# Designing a minibinder against monomethylamine corrinoid protein 1

The target is the B12-binding N-terminal domain of monomethylamine corrinoid protein 1 from *Methanosarcina mazei*.

Target sequence: MANQEIFDKLTNAIVTQDIAGCAKLTQEALDAGISPLDIITKGLSPGMKIIGDKFEAAEIFLPQIMMSGKAMSSAMEILTPELEKTKVEGE

Starting binder sequence: MTDEEKARAWFTRANKLLLKRIGQLASAVDNHRSHREVRQALDNVIAAKKEFRDALDELEYVTEKLAREAQ

Predicted starting complex, target first:
């Protein structure tokens, strides 16, 4: 229930180019115990799919896609070390 | 192709690749693939993340250059 709200907020942060909000929501999701992979697959990736498709269709332009990309990149920098920790534990 | 068109195409490809690699990692985890297979899928995500960042940096560079030339 609460996880879907966080995922929806992450998706919206990507789509609306909220770089700082995306990074904050990503950290909040980790603090809440949500797996890094779920944060990416259920929150971030859907947002980049939406905005990437619009960019390809010429419905948005460079400033929008660049800012959404920065939001995604920032979140991935937070999440990649966490993904690596999960992988090591599974060894 | 102009520098802008090249940067747009590269970013589009890099974004699609990153999303694809993320999906493959999720699939490997969900299907309980071997440690080696999951490790490889993670490495592929990390590589795609780097290319995504490089393509984004190029897009930013081209965007800034065009803005200066328009002044």

All structures and binding outcomes here come from computed models of the interface, not from measurements.

## 1. K to H at position 16 and L to Y at position 56

Changing K to H at position 16 and L to Y at position 56 makes predicted binding far weaker than for the starting binder, which stays the baseline. Originally, binder K16 forms a salt bridge with target E56, and binder L56 rests against target M66, G69 and K70. The variant cannot be placed reliably on the target. A lost charge pair or a crowded tyrosine could be responsible, but their effects cannot be separated.

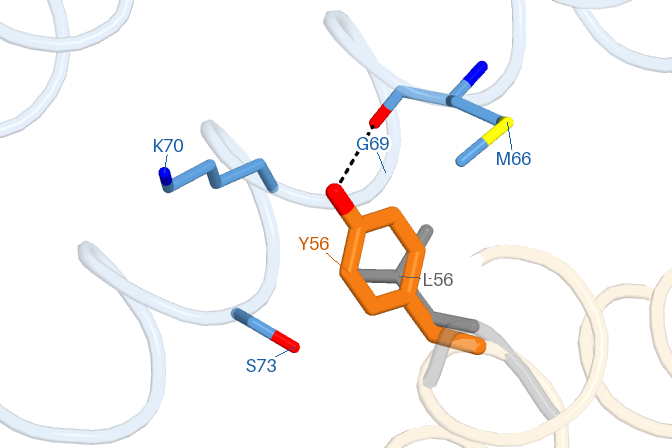
L to Y at position 56, with the old side chain in gray, the new one in orange and target M66, G69, K70 and S73 in blue. The close-ups each come from a single predicted structure, whose polar contacts are dashed; the discussion ignores those that don't recur across predictions.

## 2. A to K at position 26

With A to K at position 26, predicted affinity is much higher, and this variant becomes the baseline. The alanine, in the binder's first helix, only grazes target L37 and T41, whereas the lysine packs against T41. Its longer side chain probably covers surface that a methyl group cannot reach.

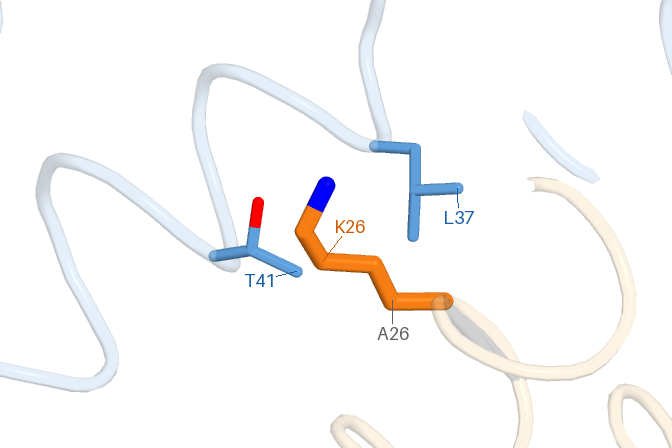
A to K at position 26, beside target L37 and T41.

## 3. R to Q at position 39

Swapping R to Q at position 39 lowers predicted affinity, so the baseline holds. This residue in the binder's second helix trades a contact with target V88 for one with target K87. That exchange does not readily explain the decline.

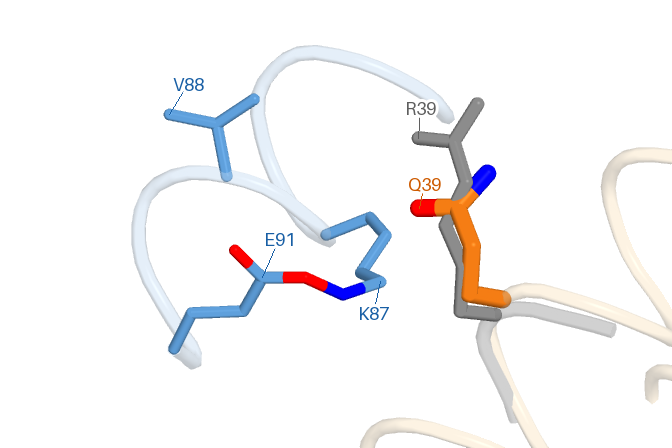
R to Q at position 39, with target K87, V88 and E91.

## 4. L to K at position 56

L to K at position 56 gives far weaker predicted binding and is dropped. The lysine, in the second helix, still meets target G69 and K70 and adds S73, but loses M66. Elsewhere, binder R8 picks up target L62 and binder R39 picks up target K87, while binder L42 leaves target E84. The likely costs are losing hydrophobic packing on the methionine and placing a positive charge beside target K70.

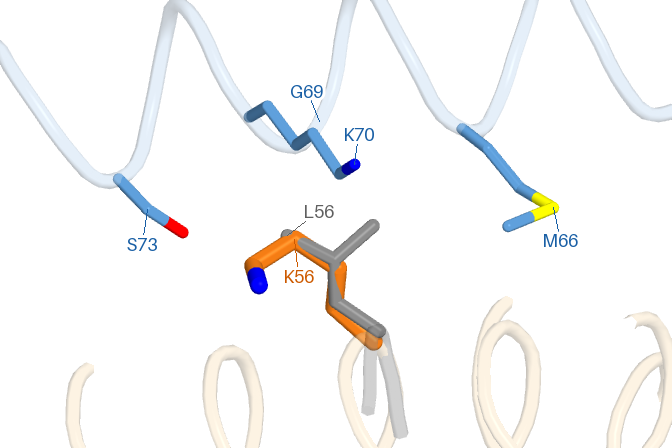
L to K at position 56, among target M66, G69, K70 and S73.

## 5. L to V at position 18

After a change of L to V at position 18, predicted affinity is much lower, and the leucine stays. In the first helix, it only brushes target M72, and the valine makes no consistent contact with the target. So small a difference hardly accounts for the drop. Valine's poorer fit to helices, or altered packing within the binder, may contribute.

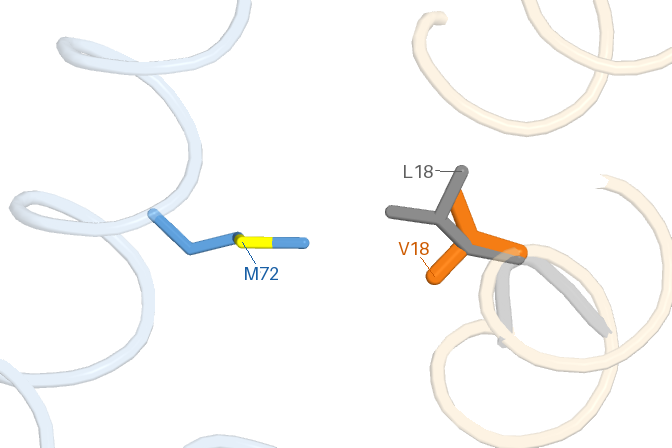
L to V at position 18, near target M72.

## 6. E to Q at position 60

Changing E to Q at position 60 weakens predicted binding, so the baseline keeps its glutamate. Both side chains reach from the second helix to target M66, but the salt bridge with target K70 becomes a hydrogen bond. Removing the charge is the visible difference, though one substitution cannot establish it as the cause.

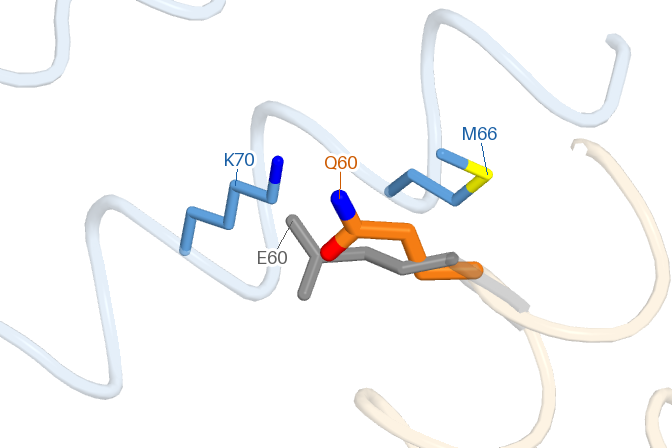
E to Q at position 60, with target M66 and K70.

## 7. R to Q at position 39 and R to D at position 53

Together, R to Q at position 39 and R to D at position 53 raise predicted affinity, and both enter the baseline. Binder Q39 gives up target V88 and finds no stable partner. Binder D53, also in the second helix, keeps the arginine's hydrogen bond to target S73 but brings a negative charge close to target E77. Meanwhile, binder K49 gains packing against E77.

This variant differs from variant 3 only at position 53, so the aspartate appears helpful, at least alongside Q39. Perhaps it positions binder K49 well enough to outweigh the repulsion.

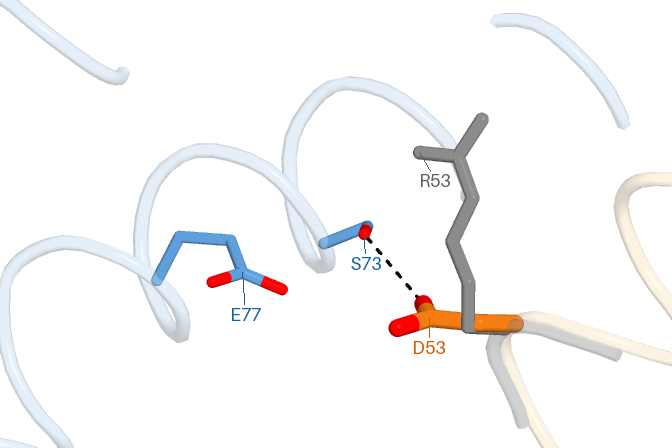
R to D at position 53, next to target S73 and E77.

## 8. E to V at position 60

E to V at position 60 leaves predicted affinity about the same and is not carried forward. The valine keeps the contact with target M66 and forfeits the salt bridge to target K70. That bridge therefore looks dispensable in this baseline, and charge loss alone is an incomplete explanation for variant 6. Valine may compensate by offering the methionine a more hydrophobic neighbor.

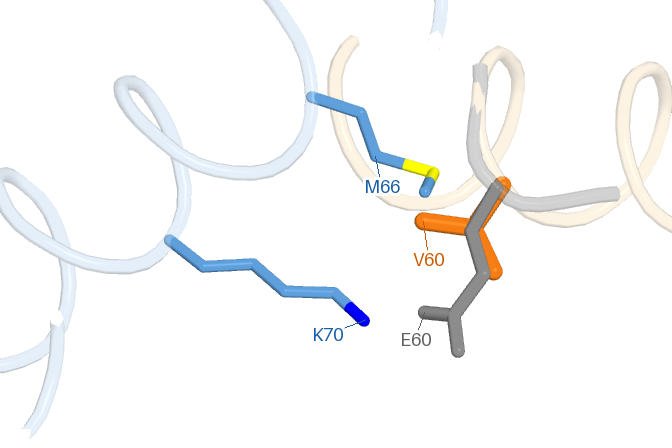
E to V at position 60, alongside target M66 and K70.

## 9. T to R at position 12 and K to I at position 26

When T to R at position 12 is combined with K to I at position 26, predicted binding is much weaker, and neither is kept. In the baseline's first helix, T12 lightly touches target F55 and E56, while binder K26 lies against target L37 and T41 and forms a salt bridge with D38. The variant has no dependable bound model. Isoleucine cannot make that bridge and arginine may be too bulky, so either change could be at fault.

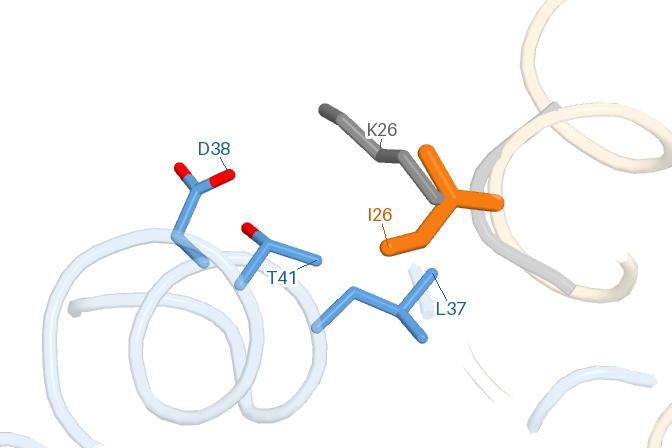
K to I at position 26, with target L37, D38 and T41.

## 10. L to R at position 18 and L to Q at position 56

Pairing L to R at position 18 with L to Q at position 56 sharply lowers predicted affinity, and the baseline stands. Binder L18 sits at the edge of target M72, and binder L56 covers target M66, G69 and K70. The new contacts are unknown because the modelled complex is too uncertain. Both changes put polar groups in place of leucines that already seem sensitive, but the blame cannot be divided between them.

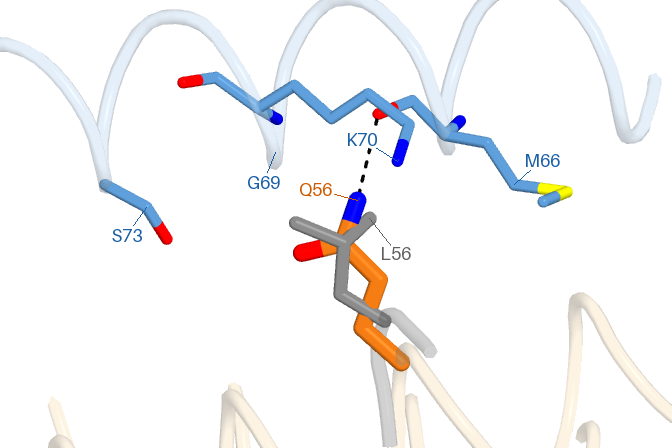
L to Q at position 56, facing target M66, G69, K70 and S73.

## 11. L to V at position 59

L to V at position 59 strengthens predicted binding and sets a new baseline. Late in the second helix, the leucine contacts target L62, whereas the valine meets both L62 and M66. Binder R8 also gains target A58, binder V62 gains target L62, and binder T63 gains target P63. The smaller side chain plausibly lets this end of the binder settle closer.

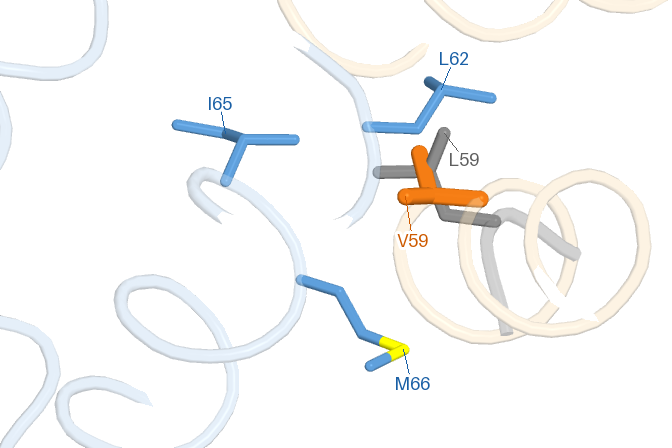
L to V at position 59, beside target L62, I65 and M66.

## 12. R to V at position 8

With R to V at position 8, predicted affinity is lower, so the arginine remains. From the first helix, it hydrogen bonds to the backbone of target F55 and I60 and leans on F55 and A58. Valine touches target F55, L62 and I65, but its side chain cannot form those bonds, which probably explains the loss. Binder F11, T12 and V62 also lose contact with target F55, E56 and L62, respectively.

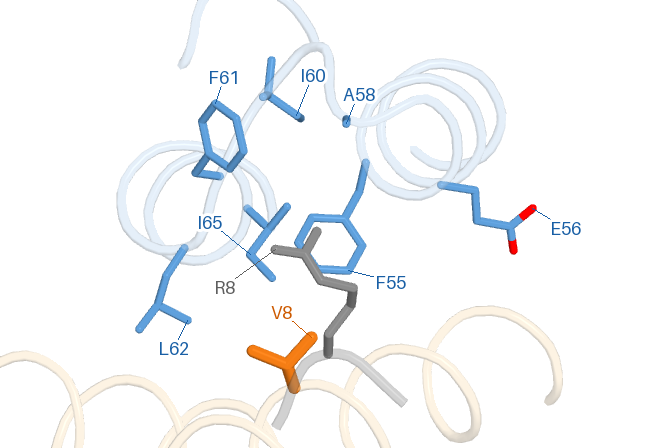
R to V at position 8, with target F55, E56, A58, I60, F61, L62 and I65.

## 13. I to V at position 22

Trimming I to V at position 22 has little effect on predicted binding, and the baseline is unchanged. This first-helix residue keeps its contact with target I40 and adds T41. A smaller hydrophobic side chain apparently serves equally well here.

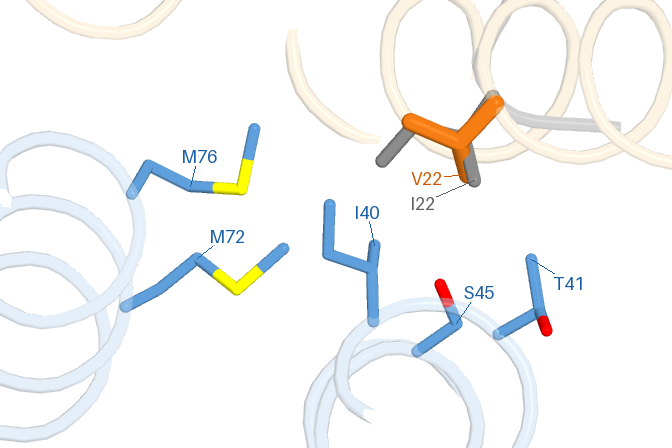
I to V at position 22, near target I40, T41, S45, M72 and M76.

## 14. I to Y at position 22

For I to Y at position 22, predicted affinity is essentially level, so isoleucine stays. The tyrosine holds on to target I40 and extends to M76, which binder L18 and F52 now also touch. However, binder I46 loses its packing on target T80, as does binder K49 on target E77. The gains and losses may simply cancel.

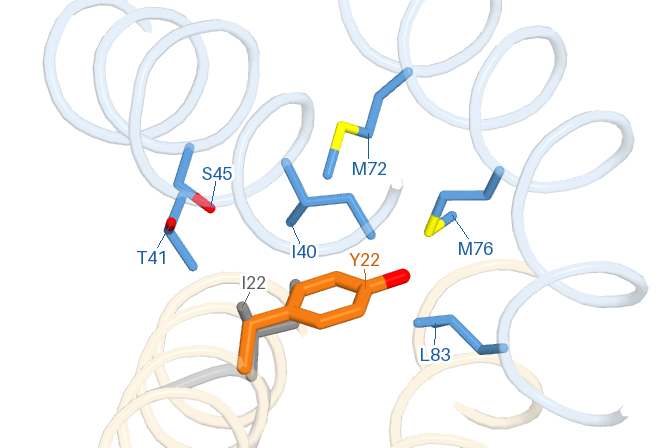
I to Y at position 22, with target I40, T41, S45, M72, M76 and L83.

## 15. R to Y at position 8

Changing R to Y at position 8 makes predicted binding far weaker, and the variant is set aside. The tyrosine retains only packing against target F55, without the backbone hydrogen bonds. Binder F11, V62 and T63 also lose target F55, L62 and M66, respectively. As with valine, this suggests that the arginine anchors the surrounding interface in a way that packing alone does not replace.

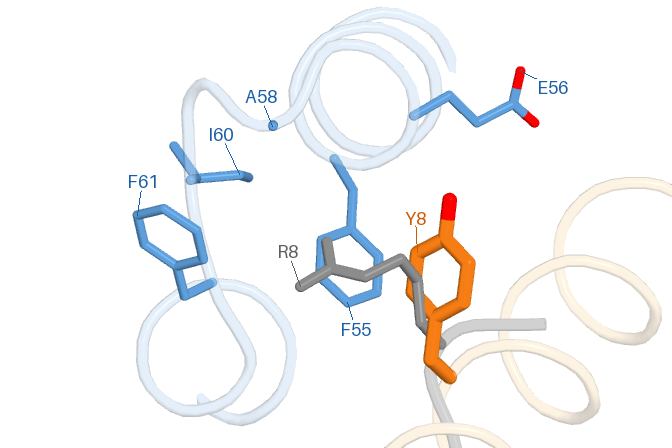
R to Y at position 8, among target F55, E56, A58, I60 and F61.

## 16. L to E at position 25

L to E at position 25 makes no appreciable difference to predicted affinity and is not adopted. Both residues reach from the first helix to target L37. Glutamate's methylene groups may supply that contact while its charge faces solvent.

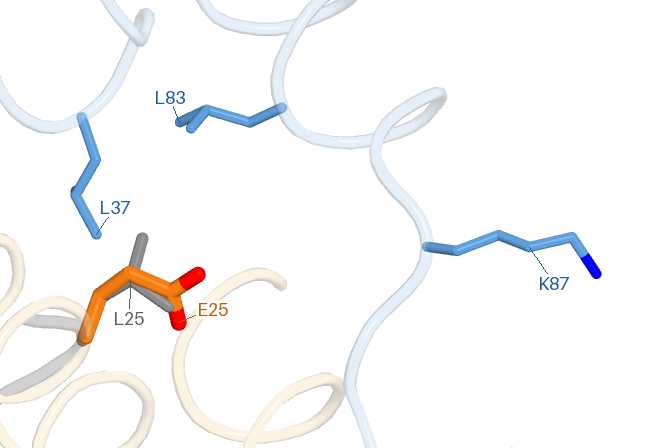
L to E at position 25, with target L37, L83 and K87.

## The best design and what the target wants

Variant 11 is the best overall, with much higher predicted affinity than the start and a confidently modelled interface. It carries A to K at position 26, R to Q at position 39, R to D at position 53 and L to V at position 59.

Final binder sequence: MTDEEKARAWFTRANKLLLKRIGQLKSAVDNHRSHREVQQALDNVIAAKKEFDDALDEVEYVTEKLAREAQ

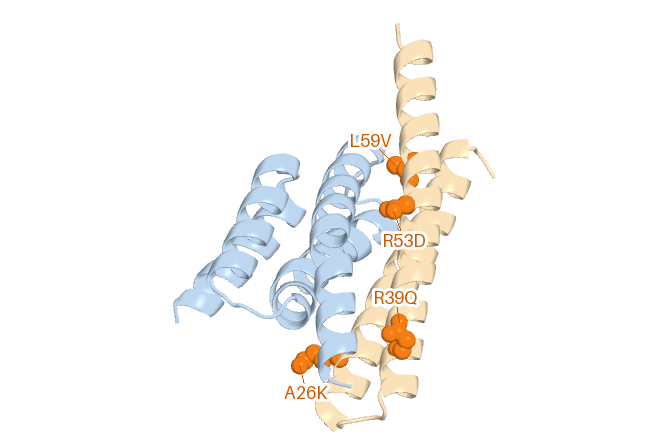
The whole final complex, with the target in pale blue, the binder in pale orange and the side chains that differ from the start as orange spheres.

The predictions favor a hydrophobic face across both binder helices, supported by long polar side chains. In the first helix, they favor arginine at position 8 to bond with the backbone of target F55 and I60, and lysine at position 26 to reach target L37 and T41. Leucine is preferred at position 18 despite its marginal contact. In the second helix, they favor leucine at position 56 and the smaller valine at position 59, covering the patch around target L62 and M66. Aspartate at position 53 is favored in combination with glutamine at position 39.

Binder F11, L19 and F52 gather around target M48, while binder K16 and K49 pair with target E56 and E77. None is changed on its own, so the case for hydrophobic and positive residues, respectively, rests on their modelled contacts.

There is more freedom at binder position 22, which accepts valine or tyrosine, and position 25, which accepts glutamate. Position 60 tolerates valine, although glutamine lowers predicted affinity in an earlier baseline. The predictions argue against valine or tyrosine at position 8, valine at position 18, lysine at position 56, and glutamine at position 39 on its own.